# Fitting a nanobody to a charged helix of Phd antitoxin

A helix that is acidic at one end and basic a few turns later poses a chemical problem: a binder must accommodate both charges while covering the nonpolar atoms between them. Such a site lies near the N-terminus of our target, the Phd (prevent host death) antitoxin from Bradyrhizobium. All structures and binding effects here are computed, not measured.

Target sequence: MSADDYAEMAEHYRRAKEATKDDFTRRFLEQMERSFRVLAASEAVLEGSRRTRDELERSPSKGPSDEP

Starting nanobody: EVQLVESGGGVVQPGGSLRLSCAASGFTSSMSSMYWYRQAAGIERELIASIFGSSNTFYVDSVKGRFTISRDNSENTMYLQMNSLRAEDTGLYYCARYRKRRVGGVVVYGDTPDYWGQGTLVTVSS

Folding the sequences together gives this model.
């Protein structure tokens, strides 16, 4: 799933929470929302890292030449 | 062009069943959430059920156990099977979706759905 898919799923749970009055159910839905917010943020970082790596591999000019 | 079209409404006696359909067109993603709202006379539209993807569902308490939402992602069609209908289920039923917006690289959703069908009328009357 993409970062955007995780964000939409988090919104899905938030809206469900807002439509629910039972306190225990609301807490469960909030936990689900929070979990998918974390997944969205994590996936966004990974997507950015892949994009940066792909750009460096595609570049005709030399990248940084540090060897470990 | 994004379009939502509901169908399947009608007149039914208490205890009866109806199956609503929502045909979606002009969308490019099958993973988006889809929503059923209903509006009784003199009341604001209320969320009653939703689905993300093909199987992640939510129902409000008043319909839980009686209504079943499902989705055929290959056809962009959502269904609402309504069983054990009651007089209070009478109303105009809408399918709805949110528009995904991106502001500065961040996805933002509005407070209310951006896309609505015209609605399909369900009347539960003896």

Numbering runs sequentially along each chain, without an antibody scheme. Every target residue named falls between Met1 and Leu29, and all higher numbers belong to the binder. Each variant is built on, and compared with, the best design so far, called the working design.

## CDR3 and the acidic end of the helix

Binder Lys100 only grazes target Asp4 and Glu8, while Tyr109 rests against Glu8 and Glu11. Say we engineer K100R/Y109F into CDR3. Gain, loss, or no real change in predicted binding?

Result: A predicted gain, and this becomes the working design. Arg100 lies against Asp4 and Glu8 and forms salt bridges with Asp5 and Glu8. Phe109 adds Ala7 to the ring's contacts, and binder Met31 reaches Met1. Arginine's broad guanidinium group probably suits the clustered carboxylates, though neither substitution can take sole credit.

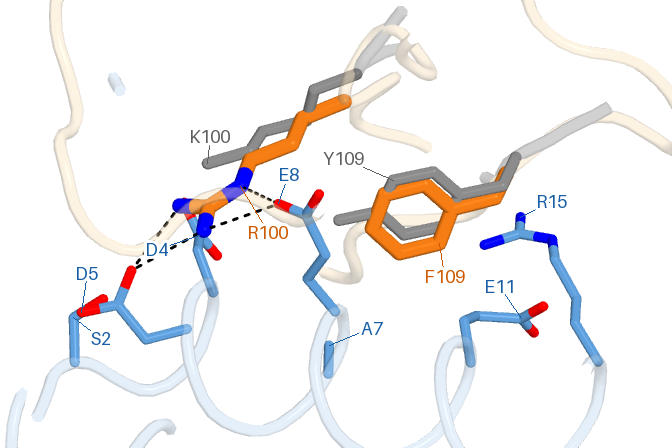
K100R/Y109F near target Asp4, Asp5, Ala7, Glu8 and Glu11, with old side chains gray, new ones orange and target residues blue. Here and below, any dashes link polar atoms that lie close in one sampled model; some don't hold up in repeat predictions, and the text doesn't count them.

Ser32 in CDR1 skims target Glu8, and Arg100 bridges to Asp5 and Glu8. True or false: S32R/R100I weakens predicted binding.

Result: True, it is predicted to weaken. Arg32 makes a backbone hydrogen bond to Glu8, but Ile100 finds no lasting contact, and Met31 leaves the target. The lost salt bridges are a likely cause.

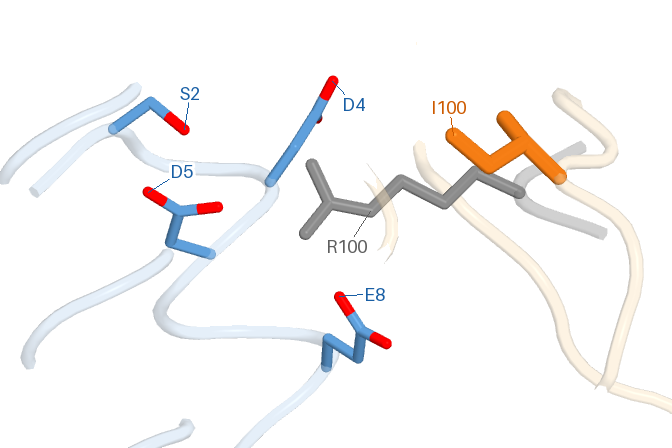
R100I beside target Asp4, Asp5 and Glu8.

## Around the middle of the helix

Tyr35 in CDR1 lies against target His12 and Arg15 and hydrogen-bonds to the latter. Would Y35W count as affinity-maturing in the model?

Result: No, it erodes predicted affinity. Trp35 touches both residues but loses the hydrogen bond, and the larger ring apparently offers nothing in return.

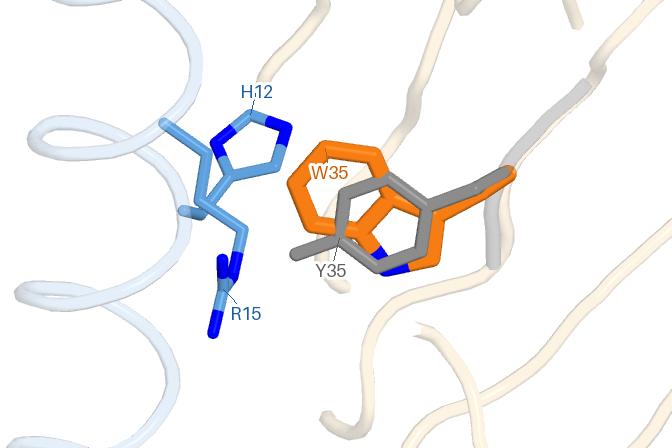
Y35W beside target His12 and Arg15.

Phe58 in CDR2 covers target Ala16 and Ala19, while Ser32 brushes Glu8. If S32N/F58Y were made, would predicted binding suffer?

Result: No, it is expected to hold steady, and the pair is not kept. Asn32 remains peripheral. Tyr58 covers both alanines and adds a hydrogen bond to Thr20, which may merely replace one to water.

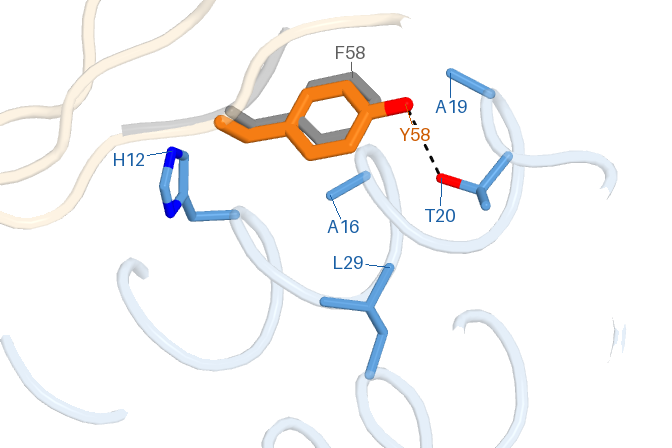
F58Y near target Ala16, Ala19 and Thr20.

Asn56 in CDR2 touches target Met9 and hydrogen-bonds to Tyr13. Say we introduce N56P. Does predicted binding rise, fall, or stay level?

Result: A large predicted loss. Pro56 holds no stable contact, and Met31 loses Asp5. Proline cannot make the hydrogen bond and may also bend the loop unfavorably in this sequence.

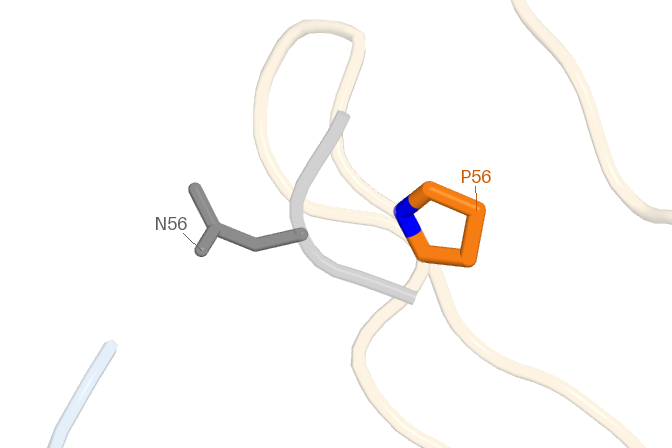
N56P, with the old binder laid onto the new pose and no target residue close enough to draw.

The working design retains Asn56 against Met9 and Tyr13, while Asp111 in CDR3 has no regular partner. True or false: N56P/D111R makes a weaker binder in the model.

Result: False, predicted binding barely shifts, and the working design stands. Pro56 now touches Met9, Arg111 grazes Arg15, and binder Ser33 meets His12. D111R seems to offset the proline's cost, though these modest contacts do not explain how.

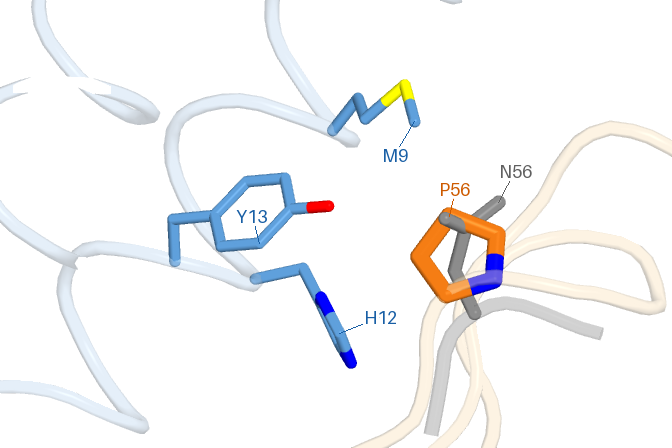
N56P near target Met9, His12 and Tyr13.

Thr112 in CDR3 makes no persistent contact with the target. Would T112E be predicted to mature affinity?

Result: No, computed affinity stays flat, and the substitution is dropped. Glu112 also lacks a partner, so its charge probably has little to act on.

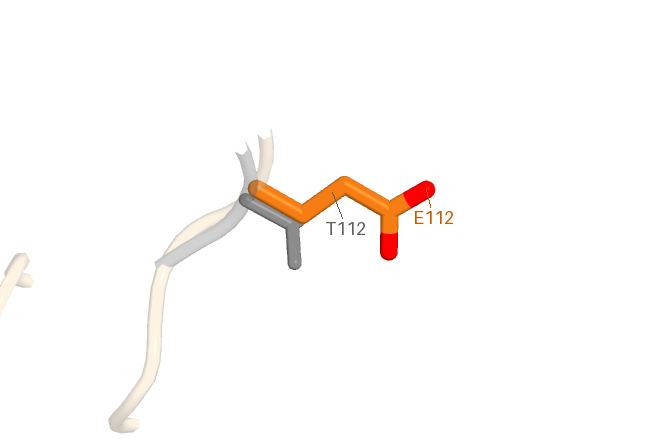
T112E, with no target residue near enough to draw.

Tyr35 engages target His12 and Arg15, and Phe58 covers Ala16 and Ala19. Would modelled binding suffer under Y35S/F58M?

Result: No, it is predicted to hold, and the working design is unchanged. Ser35 disengages, Met58 lies on His12 and Ala16, and His12 trades a hydrogen bond with binder Ser50 for one with the Asn56 backbone. This rearrangement may compensate for the missing rings.

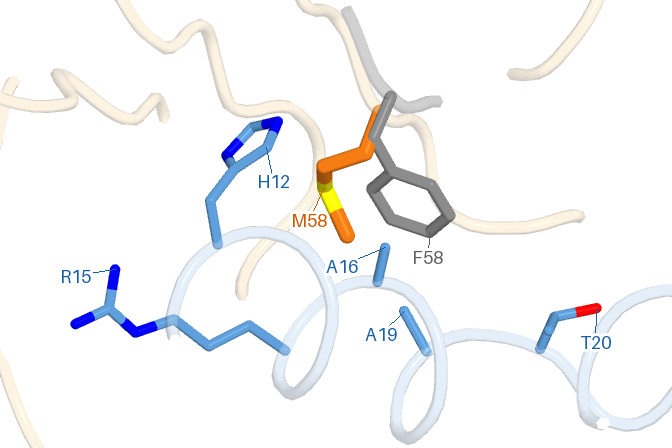
F58M near target His12, Ala16 and Ala19.

Ile51 in CDR2 scarcely reaches target His12, while Phe58 sits on the two alanines. Say we build I51L/F58M. Is the prediction a gain, a loss, or no real change?

Result: A predicted loss. Leu51 stays marginal, Met58 spreads over His12, Tyr13, Ala16 and Leu29, and Phe109 loses Ala7. Touching more residues need not mean fitting better, but F58M also appears in a neutral pair, so the blame is uncertain.

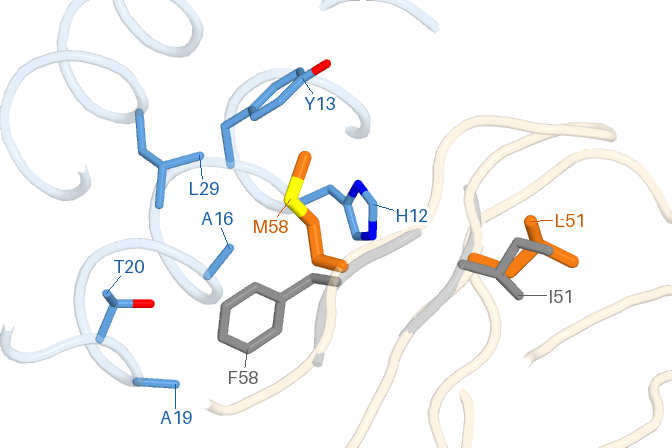
I51L/F58M near target His12, Tyr13, Ala16 and Leu29.

## The side chains surrounding target Glu8

Phe109 lies across target Ala7, Glu8 and Glu11. True or false: F109R lowers predicted affinity.

Result: True, predicted affinity falls sharply. No reliable binding arrangement emerges, so new contacts cannot be read. Despite the nearby acids, this spot may favor a flat ring against the alanine and the glutamates' hydrocarbon stems.

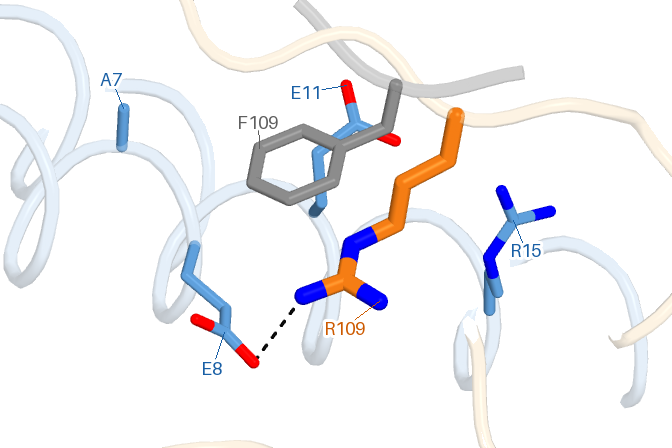
F109R with target Ala7, Glu8 and Glu11.

Arg100 contacts target Asp4 and pairs with Asp5 and Glu8. Would R100P be an affinity-maturing change in the model?

Result: No, it erodes predicted affinity severely. Pro100 only brushes Asp4, although binder Val107 picks up Ala7. As with isoleucine, the salt bridges vanish, which probably explains much of the loss, and proline may also distort CDR3.

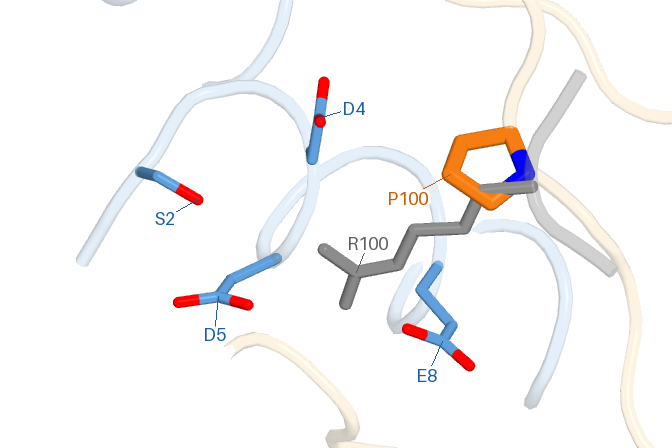
R100P beside target Asp4, Asp5 and Glu8.

Phe52 in CDR2 nestles among target Met1, Asp5, Glu8, Met9 and His12, while Phe109 covers Ala7, Glu8 and Glu11. If F52N/F109V were made, would computed binding suffer?

Result: Yes, it is predicted to suffer greatly, and the binder's placement becomes uncertain. Removing both rings plausibly takes away much of the packing around Glu8, but their shares cannot be separated.

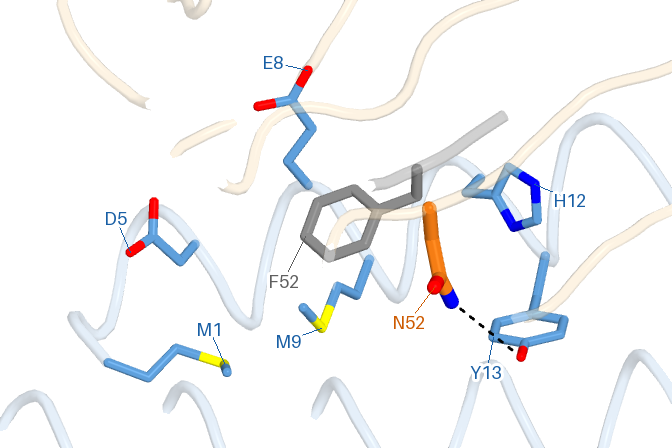
F52N with target Met1, Asp5, Glu8, Met9 and His12.

## Target Arg15 and its neighbors

Tyr98 in CDR3 leans on target Arg15 and hydrogen-bonds to it. Say we engineer Y98E. Gain, loss, or little change in predicted binding?

Result: A large predicted gain, and Glu98 joins Arg100 and Phe109 in the working design. It forms a salt bridge with Arg15 and touches Glu8. Framework Leu47 meets Arg15 and Ala19, and the Gly110 backbone hydrogen-bonds to Arg14. These gains apparently outweigh the like charge of nearby Glu11.

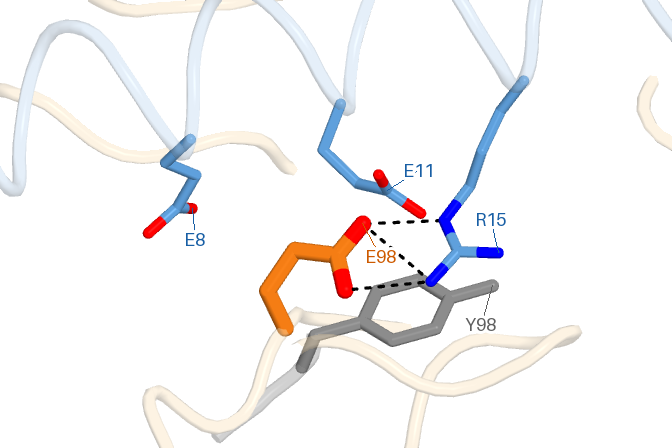
Y98E among target Glu8, Glu11 and Arg15.

Phe58 still covers target Ala16 and Ala19, and Phe109 spans Ala7, Glu8 and Glu11. True or false: F58Y/F109L weakens modelled binding.

Result: True, it is predicted to become far weaker, with no dependable geometry. Since F58Y is tolerated in an earlier pair, suspicion falls on Leu109, which is nonpolar but lacks a flat face.

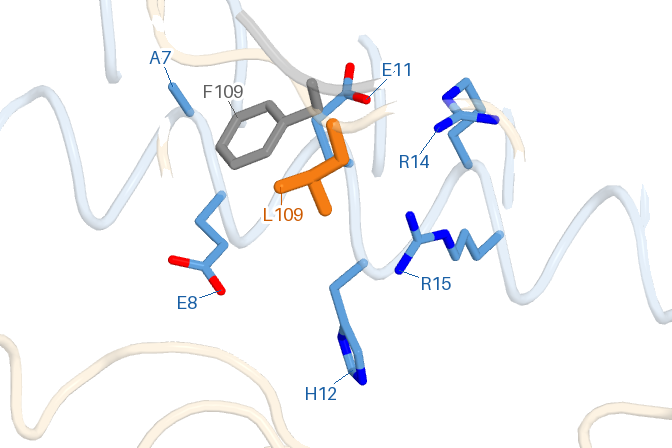
F109L with target Ala7, Glu8 and Glu11.

Ser33 in CDR1 touches target His12 and bonds to Glu8 through its backbone, while Glu98 pairs with Arg15. Would S33A/E98Y be expected to mature affinity?

Result: No, predicted affinity declines. Ala33 keeps the backbone bond, and Tyr98 hydrogen-bonds to Arg15. The salt bridge disappears, along with the Leu47 contacts and the bond from Gly110 to Arg14, suggesting again that glutamate supports this network.

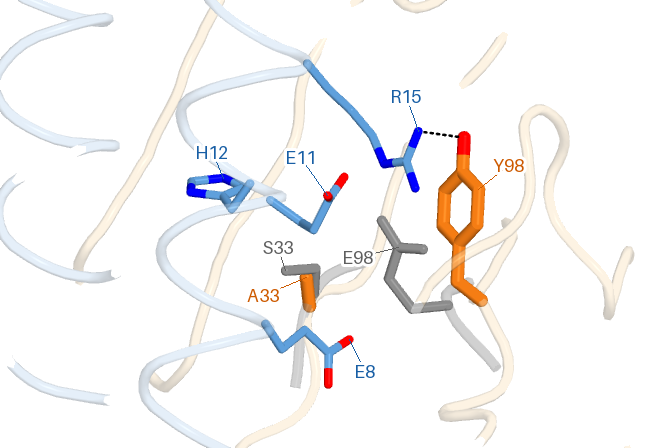
S33A/E98Y near target Glu8, His12 and Arg15.

Asn56 hydrogen-bonds to target Tyr13, and Pro113 in CDR3 rests on Arg15. If N56V/P113E were made, would predicted binding suffer?

Result: Yes, it is expected to suffer. Val56 touches Met9 but cannot make the hydrogen bond, Glu113 finds no stable partner, and Glu98 loses its salt bridge. A second acid may unsettle the arrangement around Arg15, though either substitution could be responsible.

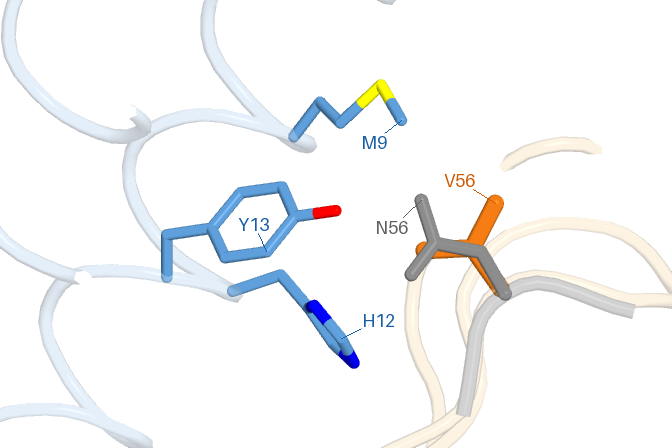
N56V near target Met9, His12 and Tyr13.

## CDR1 and target His12

Ser33 sits against target Glu8 and His12, and Asn56 bonds to Tyr13. Say we introduce S33N/N56Y. Does computed binding gain, lose, or hold?

Result: A large predicted loss. Asn33 adds a hydrogen bond to the Glu8 backbone, but Tyr56 exchanges the Tyr13 bond for contact with Met9. Ser50 loses its bond to His12, and Met31 leaves Met1. The larger side chains may disturb a close fit.

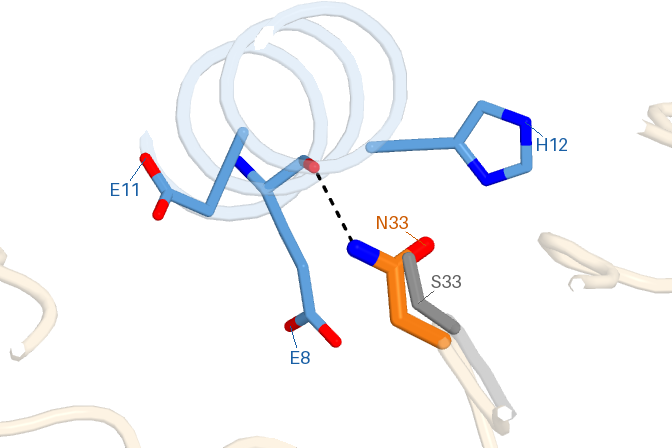
S33N beside target Glu8, Glu11 and His12.

Tyr35 presses against target His12 and Arg15. Would the model treat Y35H as affinity-maturing?

Result: No, predicted affinity drops steeply. His35 hardly reaches Arg15, Leu47 loses Ala19, and His12 hydrogen-bonds to Asn56 in place of Ser50. Lost packing may contribute, but serine is tolerated here alongside F58M in an earlier background, so the contacts do not fully explain the drop.

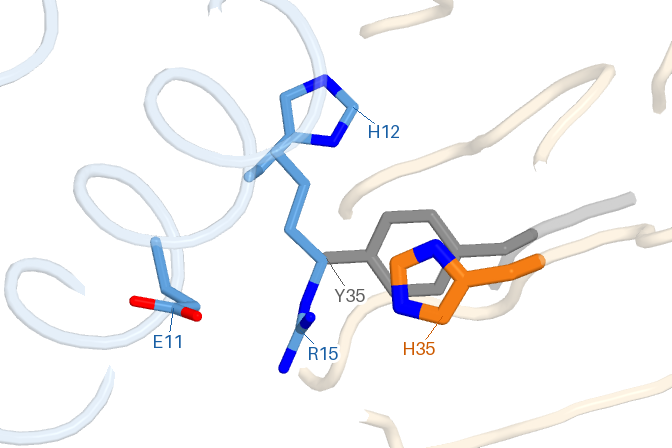
Y35H near target Glu11, His12 and Arg15.

## The whole interface

The best design overall carries Y98E/K100R/Y109F. It is predicted to bind far better than the starting nanobody, and its interface is modelled with confidence.

Final sequence: EVQLVESGGGVVQPGGSLRLSCAASGFTSSMSSMYWYRQAAGIERELIASIFGSSNTFYVDSVKGRFTISRDNSENTMYLQMNSLRAEDTGLYYCARERRRRVGGVVVFGDTPDYWGQGTLVTVSS

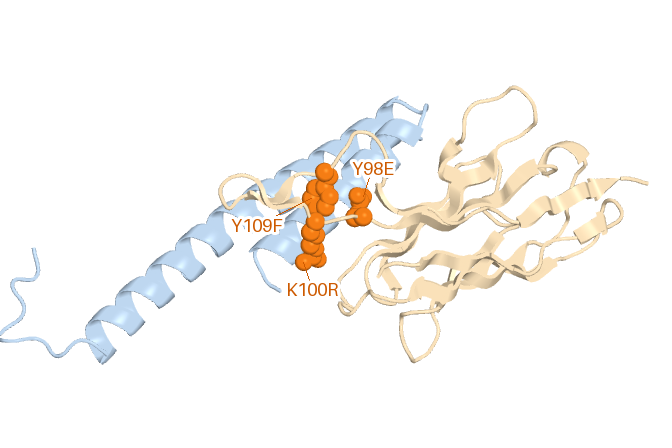
The final complex, with the target pale blue, the binder pale orange and the Y98E/K100R/Y109F side chains as orange spheres.

The predictions favor charges matched to each end of the site: arginine at binder position 100 for target Asp5 and Glu8, and glutamate at 98 for Arg15. Binder Arg102 adds a salt bridge to Asp4, while the backbone from Gly110 to Thr112 hydrogen-bonds to Arg15.

Between these charges, the predictions favor aromatic rings: Phe109 over Ala7, Glu8 and Glu11, Tyr35 against His12 and Arg15, and probably Phe52, whose role is never isolated. Small polar side chains complete the fit, with Ser33 and Ser50 at His12 and Asn56 at Tyr13. Position 58 appears more tolerant, depending on the accompanying substitution.

The computed results argue against removing Arg100, replacing Phe109 with a nonaromatic residue, putting tryptophan or histidine at 35, or introducing proline alone at 56. Nearby opposite charge is not reason enough to add a charged side chain. This target appears to reward one that reaches a partner while leaving the surrounding packing largely intact.